# Substitutions in a minibinder against an Anaerolineae phosphatase

The target was a phosphatase from Anaerolineae, possibly a single domain of the protein.

Target sequence: MKDIHNFLFYHEKLSSSGMPTVEQMKTVAEAGVEVVINLAPHDVPNAIPDEAKLVESLGMDYINIPVNWSTPTRDGLNVFMDTMDANKDKKIHVHCEANFRASAFITMYRILRLDWKPEEAFATMHTVWDEDAYPVWKLFIENALQRSRTGS

Starting binder sequence: SASERRRRFFLIELRLAREQFEAARRALIAQIAERASAGEDTEELRRELRRVQRSHRERMREFERRWRELLAQ

In silico complex, binder last:
Amino acid sequence: MKDIHNFLFYHEKLSSSGMPTVEQMKTVAEAGVEVVINLAPHDVPNAIPDEAKLVESLGMDYINIPVNWSTPTRDGLNVFMDTMDANKDKKIHVHCEANFRASAFITMYRILRLDWKPEEAFATMHTVWDEDAYPVWKLFIENALQRSRTGS
Amino acid sequence: SASERRRRFFLIELRLAREQFEAARRALIAQIAERASAGEDTEELRRELRRVQRSHRERMREFERRWRELLAQ
Repeated sequence: MKDIHNFLFYHEKLSSSGMPTVEQMKTVAEAGVEVVINLAPHDVPNAIPDEAKLVESLGMDYINIPVNWSTPTRDGLNVFMDTMDANKDKKIHVHCEANFRASAFITMYRILRLDWKPEEAFATMHTVWDEDAYPVWKLFIENALQRSRTGS
Repeated sequence: SASERRRRFFLIELRLAREQFEAARRALIAQIAERASAGEDTEELRRELRRVQRSHRERMREFERRWRELLAQ
């Protein structure tokens, strides 16, 4: 599992990565993961063909919440956060293409739903990438974190 | 191979960086046009567009260095 592109360990029940190979997905199952959440659209160049069938054949639940890299949405983030809450007692692996979408969504989930301090939540994401270099995502993250605070 | 996988993921990251720049550039150009047609000031948006373009050029130079390093291995 640790050799998957940009792999991140958060705790014993949560990890994220870039796109696994078919062989690497088998190691995700062997690690005891129960739910795989894929945040990449199915038509990305490095997608696993019929990933749902592969994941389910390995005994795991598969959930695809496609996040367009150029146009992330608040609805997509909310679906992800609700999915995390619904599966909070299970071992979850979240992936996309490069662990940019996955690590950002987990970071925002920790801040918005689990009351993490932003500097602590972003520390893990920043070992993989920095949103300052990605202007659409920088703005999306800022708006998502600000508007949630003002929307009572 | 490991080398082929590293090159493949490098190209993915390069594509993601280029897509973010193009999306940001398109959005800023559209916002500038909208404000101009409404008779509103555009200077702040034009400064942001120049900043985004500069940052992208610097980022592409960084990717070029990383690519040369990968080829030297």

All structures and outcomes here were computed rather than measured, and may not reflect real binding.

## Methionine in place of Ala27

Swapped into the starting design, methionine in place of Ala27 boosted predicted binding. This position lay on the binder's first helix, where alanine had made no steady contact with the target. The longer, flexible methionine reached the target's Leu139, and this pairing of two hydrophobic side chains probably accounted for the gain. The binder's Gln20 also began to pack against the target's Trp137, and its Ala23 against the target's Ser70. This mutant became the template, the design on which further substitutions were made and against which they were judged.

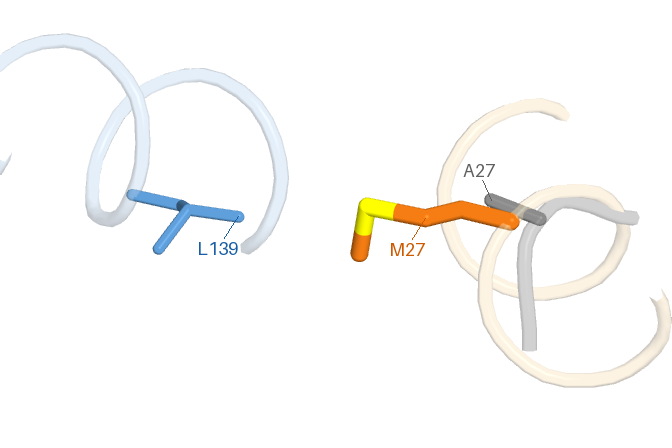
Methionine (orange) in place of the binder's Ala27 (gray), with the target's Leu139 (blue). Only one of the repeated predictions is pictured each time, with dashes for its possible hydrogen bonds; the discussion ignores those that don't recur across predictions.

## Isoleucine in place of Glu19

Predicted binding with isoleucine in place of Glu19 was much weaker. In the template, this first-helix glutamate lay against Trp69, in a target loop. The mutant could not be placed on the target with any confidence, so there were no reliable new contacts to compare. Isoleucine is uncharged and branches close to the backbone, and it may have been a poor stand-in for a long, flexible, polar side chain. The template kept Glu19.

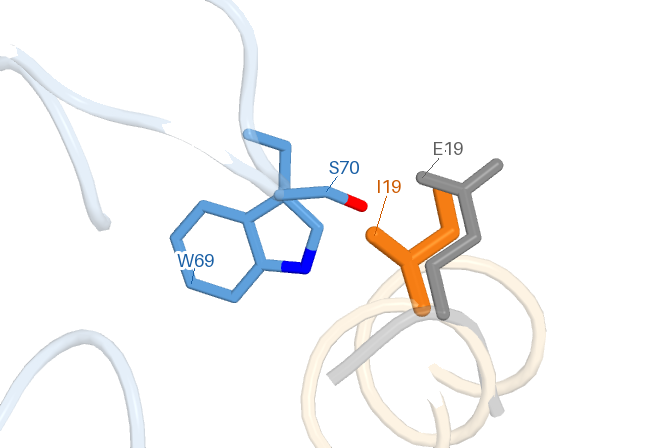
Isoleucine in place of Glu19, with the mutant laid onto the template's pose beside the target's Trp69 and Ser70.

## Phenylalanine in place of Arg59

The likely effect of phenylalanine in place of Arg59 was that binding got far weaker. From the binder's second helix, arginine had packed against the target's Ala133 and Tyr134, hydrogen bonding to the backbone of the former and also to the latter. Phenylalanine has no side-chain donor and kept only the packing against Ala133.

The first helix appeared to shift as well. Its Glu13 gained hydrogen bonds to the target's His5 and Asn6, and its Ala17 met the target's Tyr134, but Ala23 and Met27 lost their partners. Arginine's hydrogen bonds probably helped hold the binder in register, and it was retained.

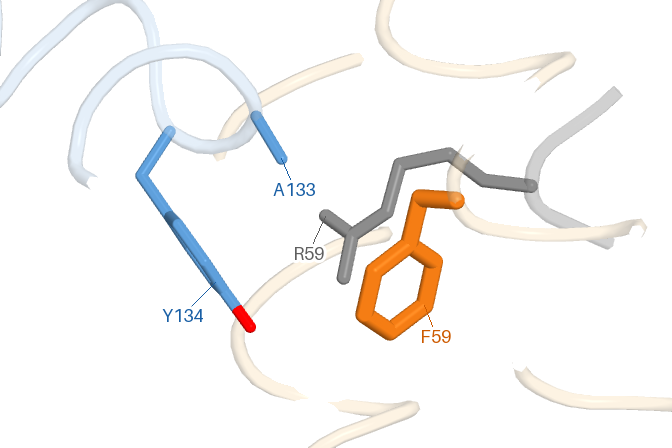
Phenylalanine in place of Arg59, with the target's Ala133 and Tyr134.

## Tryptophan in place of Ala23

For the mutant with tryptophan in place of Ala23, predicted affinity declined. The first-helix alanine had touched only the target's Ser70, whereas the large indole also reached Thr71 and Val136 on the target. In exchange, the binder's Gln20 stopped packing against the target's Trp137, and its Met27 left the target's Leu139. The added bulk may have propped this stretch of helix away from the surface, costing more than the new contacts returned. Alanine stayed.

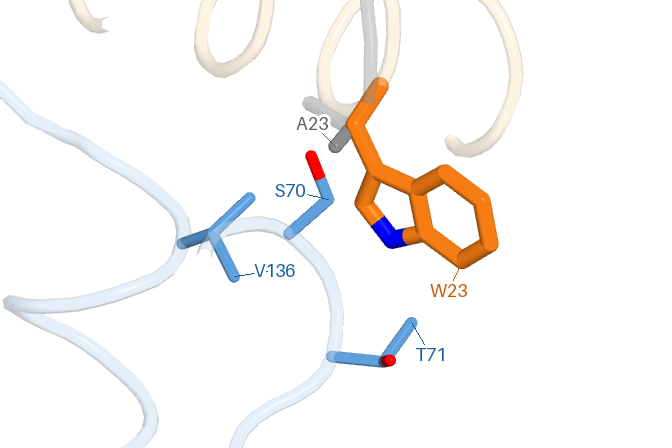
Tryptophan in place of Ala23, with the target's Ser70, Thr71 and Val136.

## Lysine in place of Leu16

With lysine in place of Leu16, modelled binding went down sharply. Leucine sat midway along the first helix, packed against the target's Trp69 and Phe100, with a hydrogen bond from its own backbone to Trp69. Lysine preserved all of these and added a salt bridge to the target's Glu97. However, it also brought a positive charge close to the target's Arg101, and the binder's Ala23 lost the target's Ser70. Repulsion, together with the cost of stripping water from a charge between aromatic rings, plausibly outweighed the salt bridge. The substitution was dropped.

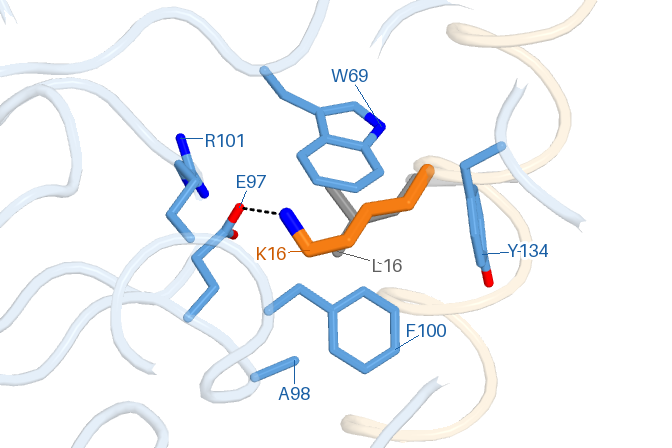
Lysine in place of Leu16, with target residues including Trp69, Glu97, Phe100 and Arg101.

## Tyrosine in place of Arg8

Introduced into the template, tyrosine in place of Arg8 severely impaired predicted binding. Arginine, early in the first helix, had no lasting contact with the target. Tyrosine packed against the target's loop residue Asn46 and hydrogen bonded to its backbone, while the binder's Ile12 lost that same asparagine and its Glu19 lost the target's Trp69. Fitting the rigid ring against the loop may have disturbed the seating of the helix, although these changes did not clearly explain so large a drop. The template was unchanged.

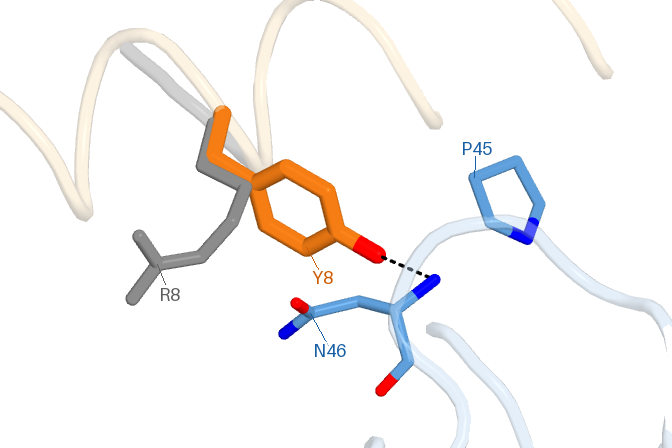
Tyrosine in place of Arg8, with the target's Pro45 and Asn46.

## Leucine in place of Phe9

Computed binding with leucine in place of Phe9 was weaker. Both side chains packed from the first helix against His5, in a loop near the start of the target, and no other contact changed. The contacts alone therefore did not explain the result. One possibility was that a flat aromatic ring covered the histidine better than a smaller, branched side chain could. Phenylalanine was kept.

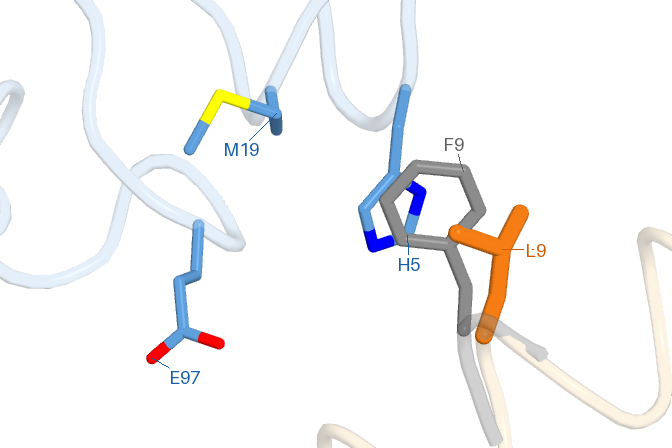
Leucine in place of Phe9, with the target's His5, Met19 and Glu97.

## Proline in place of Arg15

The expected effect of proline in place of Arg15 was a much weaker interaction. Arginine had packed against the target's Pro45 and formed a salt bridge with its Glu97, whereas the mutant yielded no trustworthy model of the complex. Proline removed the positive charge, and because it lacks a backbone amide hydrogen, it may also have kinked the first helix, which carried most of the interface. This mutant could not separate the two effects. Arg15 remained.

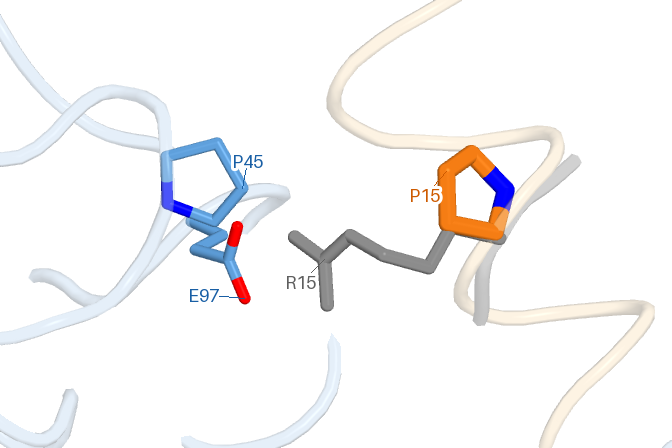
Proline in place of Arg15, with the target's Pro45 and Glu97.

## Leucine in place of Ile29

For the mutant with leucine in place of Ile29, predicted affinity held about steady. Neither residue made a persistent contact with the target from this point, late in the first helix. An exchange between similar hydrophobic side chains outside the interface presumably left the target little to sense. The template kept isoleucine.

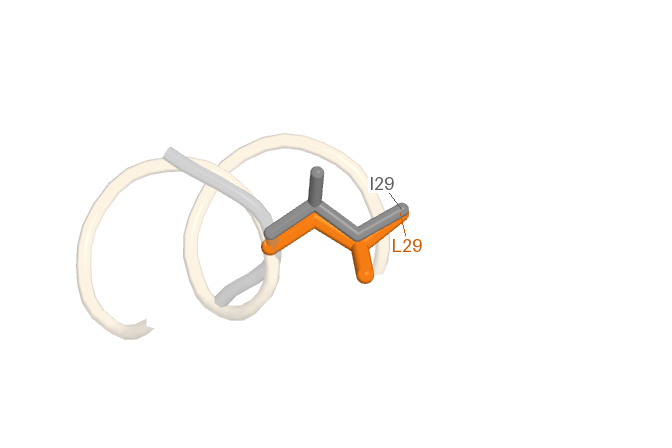
Leucine in place of Ile29, with no target residue near enough to be drawn.

## Tyrosine in place of Ala17

With tyrosine in place of Ala17, predicted binding went down. Alanine had only grazed the target's Tyr134, and the new ring packed against it. Farther along the first helix, however, the binder's Gln20, Ala23 and Met27 lost their packing against the target's Trp137, Ser70 and Leu139, respectively. The ring seemed to act as a wedge, making a local contact while loosening the stretch beyond it. It was not carried forward.

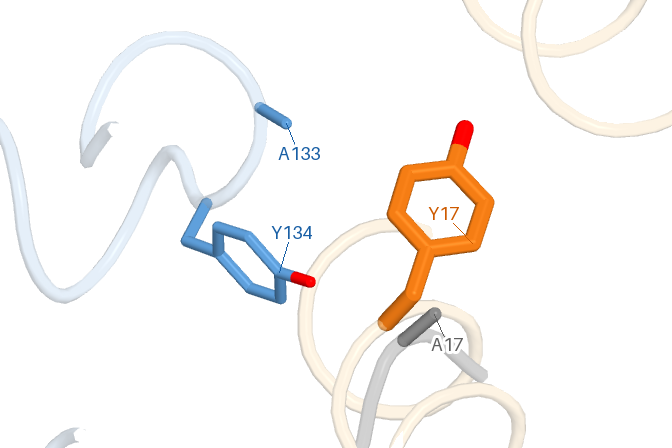
Tyrosine in place of Ala17, with the target's Ala133 and Tyr134.

## Phenylalanine in place of Gln20

Placed in the template, phenylalanine in place of Gln20 greatly impaired modelled binding. This first-helix glutamine had hydrogen bonded to the target's backbone at Trp69, Val136 and Trp137, besides packing against those residues and Tyr134. Phenylalanine kept the packing and extended it to the target's Pro135, but made none of the hydrogen bonds.

The binder's Glu19, Ala23 and Ala24 also lost their contacts, while its Ile12 and Glu13 gained contacts with the target's His5, suggesting that the helix had tilted. Despite its hydrophobic surroundings, this site appeared to need a polar partner for the target's backbone. The substitution was set aside.

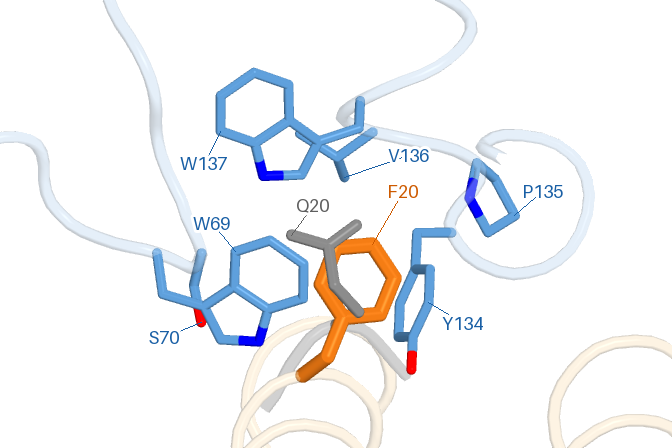
Phenylalanine in place of Gln20, with the target's Trp69, Ser70 and Tyr134 through Trp137.

## Serine in place of Glu19

Predicted binding with serine in place of Glu19 was weaker. Where glutamate had rested on the target's Trp69, the short serine only brushed Trp69 and Ser70. The binder's Val52 gained the target's Pro135, but its Ala23 lost Ser70, and its Arg59 lost both the hydrogen bond to the target's Ala133 backbone and the packing against Tyr134. Serine and isoleucine both lack glutamate's reach and charge, and both favor a helix less, so any of these properties might have mattered. Glutamate again stayed.

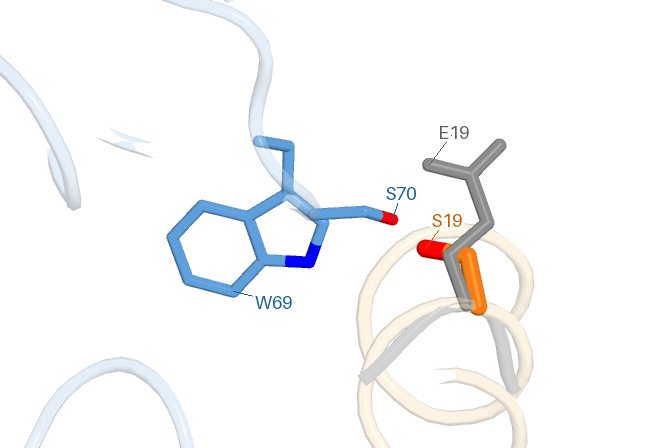
Serine in place of Glu19, with the target's Trp69 and Ser70.

## Histidine in place of Ala23

The likely effect of histidine in place of Ala23 was that binding weakened. Histidine kept alanine's contact with the target's Ser70 and added one with its Val136. As with tryptophan, the binder's Gln20 and Met27 lost their packing against the target's Trp137 and Leu139. A smaller, more polar ring had produced the same losses, which pointed to crowding as the cause. The template kept alanine.

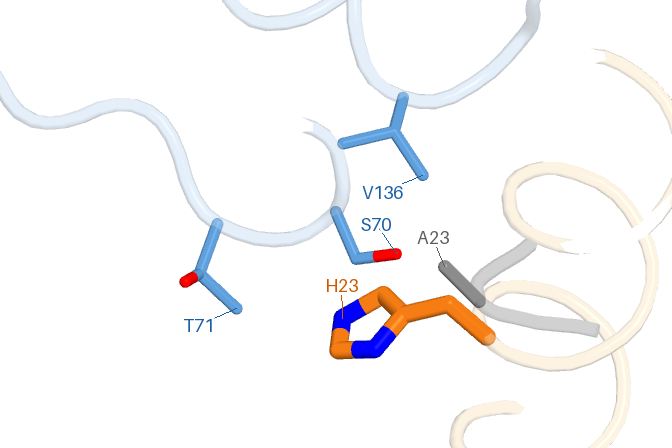
Histidine in place of Ala23, with the target's Ser70, Thr71 and Val136.

## Isoleucine in place of Arg8

For the mutant with isoleucine in place of Arg8, computed affinity was essentially unchanged. Unlike arginine, isoleucine packed against the target's Asn46, but the binder's Ile12 gave up that contact in an apparently even trade. Tyrosine had displaced Ile12 too, so that loss alone could not explain its much poorer showing. The ring's bulk, or the accompanying change near the target's Trp69, was a likelier cause. Arg8 was retained.

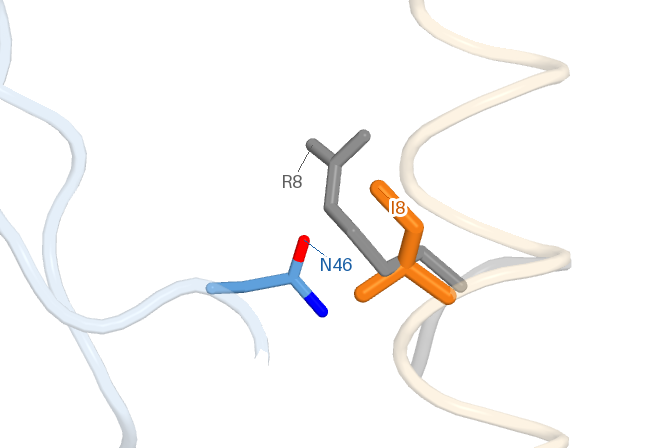
Isoleucine in place of Arg8, with the target's Asn46.

## Phenylalanine in place of Ala24

With phenylalanine in place of Ala24, predicted binding stayed roughly where it was. From the first helix, alanine had touched the target's Pro135, and phenylalanine spread across Pro135, Val136 and Leu139. The binder's Gln20 stopped packing against the target's Trp137, but Met27 held its contact. This hydrophobic patch seemed to have room for a ring, though covering more of it brought no net benefit. The substitution was not adopted.

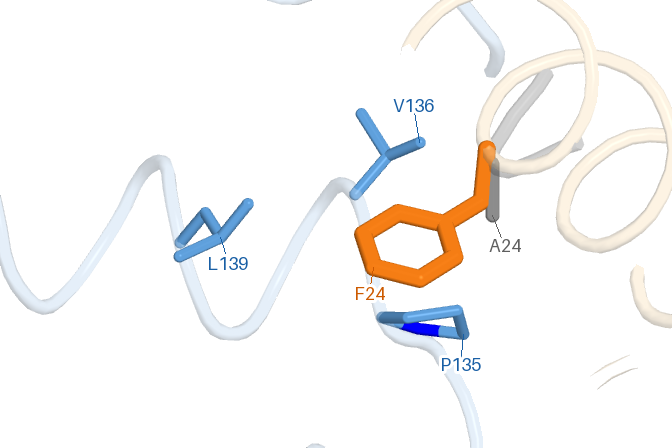
Phenylalanine in place of Ala24, with the target's Pro135, Val136 and Leu139.

## Valine in place of Ala23

Swapped into the template, valine in place of Ala23 impaired predicted binding. Valine traded alanine's contact with the target's Ser70 for one with its Val136, and the binder's Met27 again came off the target's Leu139. Tryptophan, histidine and valine differ widely in chemistry, yet each reached Val136 and each broke the methionine's contact. Even a modest increase in size was probably too much here, and alanine remained.

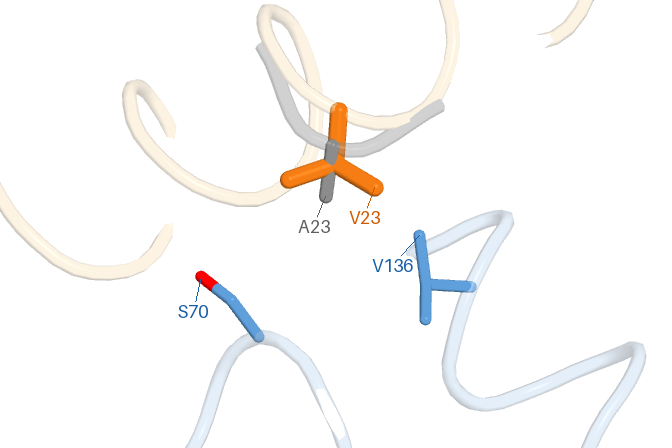
Valine in place of Ala23, with the target's Ser70 and Val136.

## Aspartate in place of Gln20

Predicted binding with aspartate in place of Gln20 was stronger. The shorter side chain kept the hydrogen bonds to the target's backbone at Val136 and Trp137, and the packing against Tyr134 and Val136. It gave up both the hydrogen bond and the packing with the target's Trp69, as well as the packing against Trp137. Elsewhere, the binder's Glu19 left Trp69 and its Val52 met the target's Pro135.

Val136 and Trp137 lay at the start of a target helix, where backbone amides lack partners within the helix and a negative charge is generally favorable. Aspartate probably capped that helix end better than neutral glutamine, while phenylalanine could not cap it at all. The result also suggested that Glu19's contact with Trp69 was dispensable, leaving the losses at position 19 only partly explained. This mutant became the template.

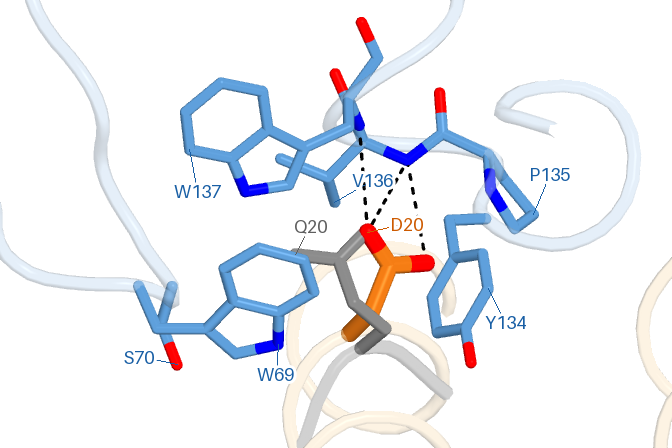
Aspartate in place of Gln20, with the target's Trp69, Ser70 and Tyr134 through Trp137.

## The resulting design

The best design carried methionine in place of Ala27 and aspartate in place of Gln20. It was predicted to bind far better than the starting design, and its interface was modelled with confidence.

Final binder sequence: SASERRRRFFLIELRLAREDFEAARRMLIAQIAERASAGEDTEELRRELRRVQRSHRERMREFERRWRELLAQ

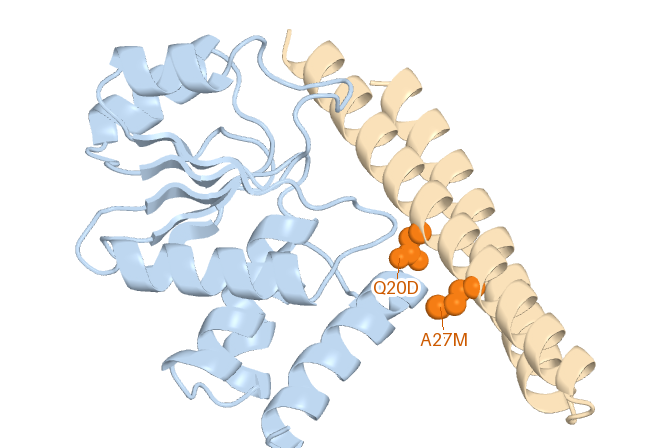
The whole final complex, with the target in pale blue, the binder in pale orange and the side chains that differ from the start as orange spheres.

## What the predictions favored

The predictions favored a binder anchored on the target's Ala133 through Leu139. Binder position 20 did best with a short, acidic hydrogen-bond acceptor facing the backbone of Val136 and Trp137. Position 27 benefited from a long hydrophobic side chain reaching Leu139, and position 59 preferred arginine, which could hydrogen bond to Ala133 and Tyr134.

Earlier along the first helix, the favored binder residues were an uncharged, hydrophobic Leu16 against the target's Trp69 and Phe100, an aromatic Phe9 against its His5, and Arg15 paired with its Glu97. The binder's Ile12 and Glu13 also contributed packing but were never varied. Glutamate remained the best residue tried at position 19, for uncertain reasons.

Binder positions 17 and 23 did best as alanine, since larger residues added local contacts but broke the one between Met27 and the target's Leu139. Phenylalanine at 24, isoleucine at 8 and leucine at 29 were tolerated without benefit. The predictions argued against aromatic rings at 8, 20 and 59, a positive charge at 16 near the target's Arg101, and proline within the binding helix.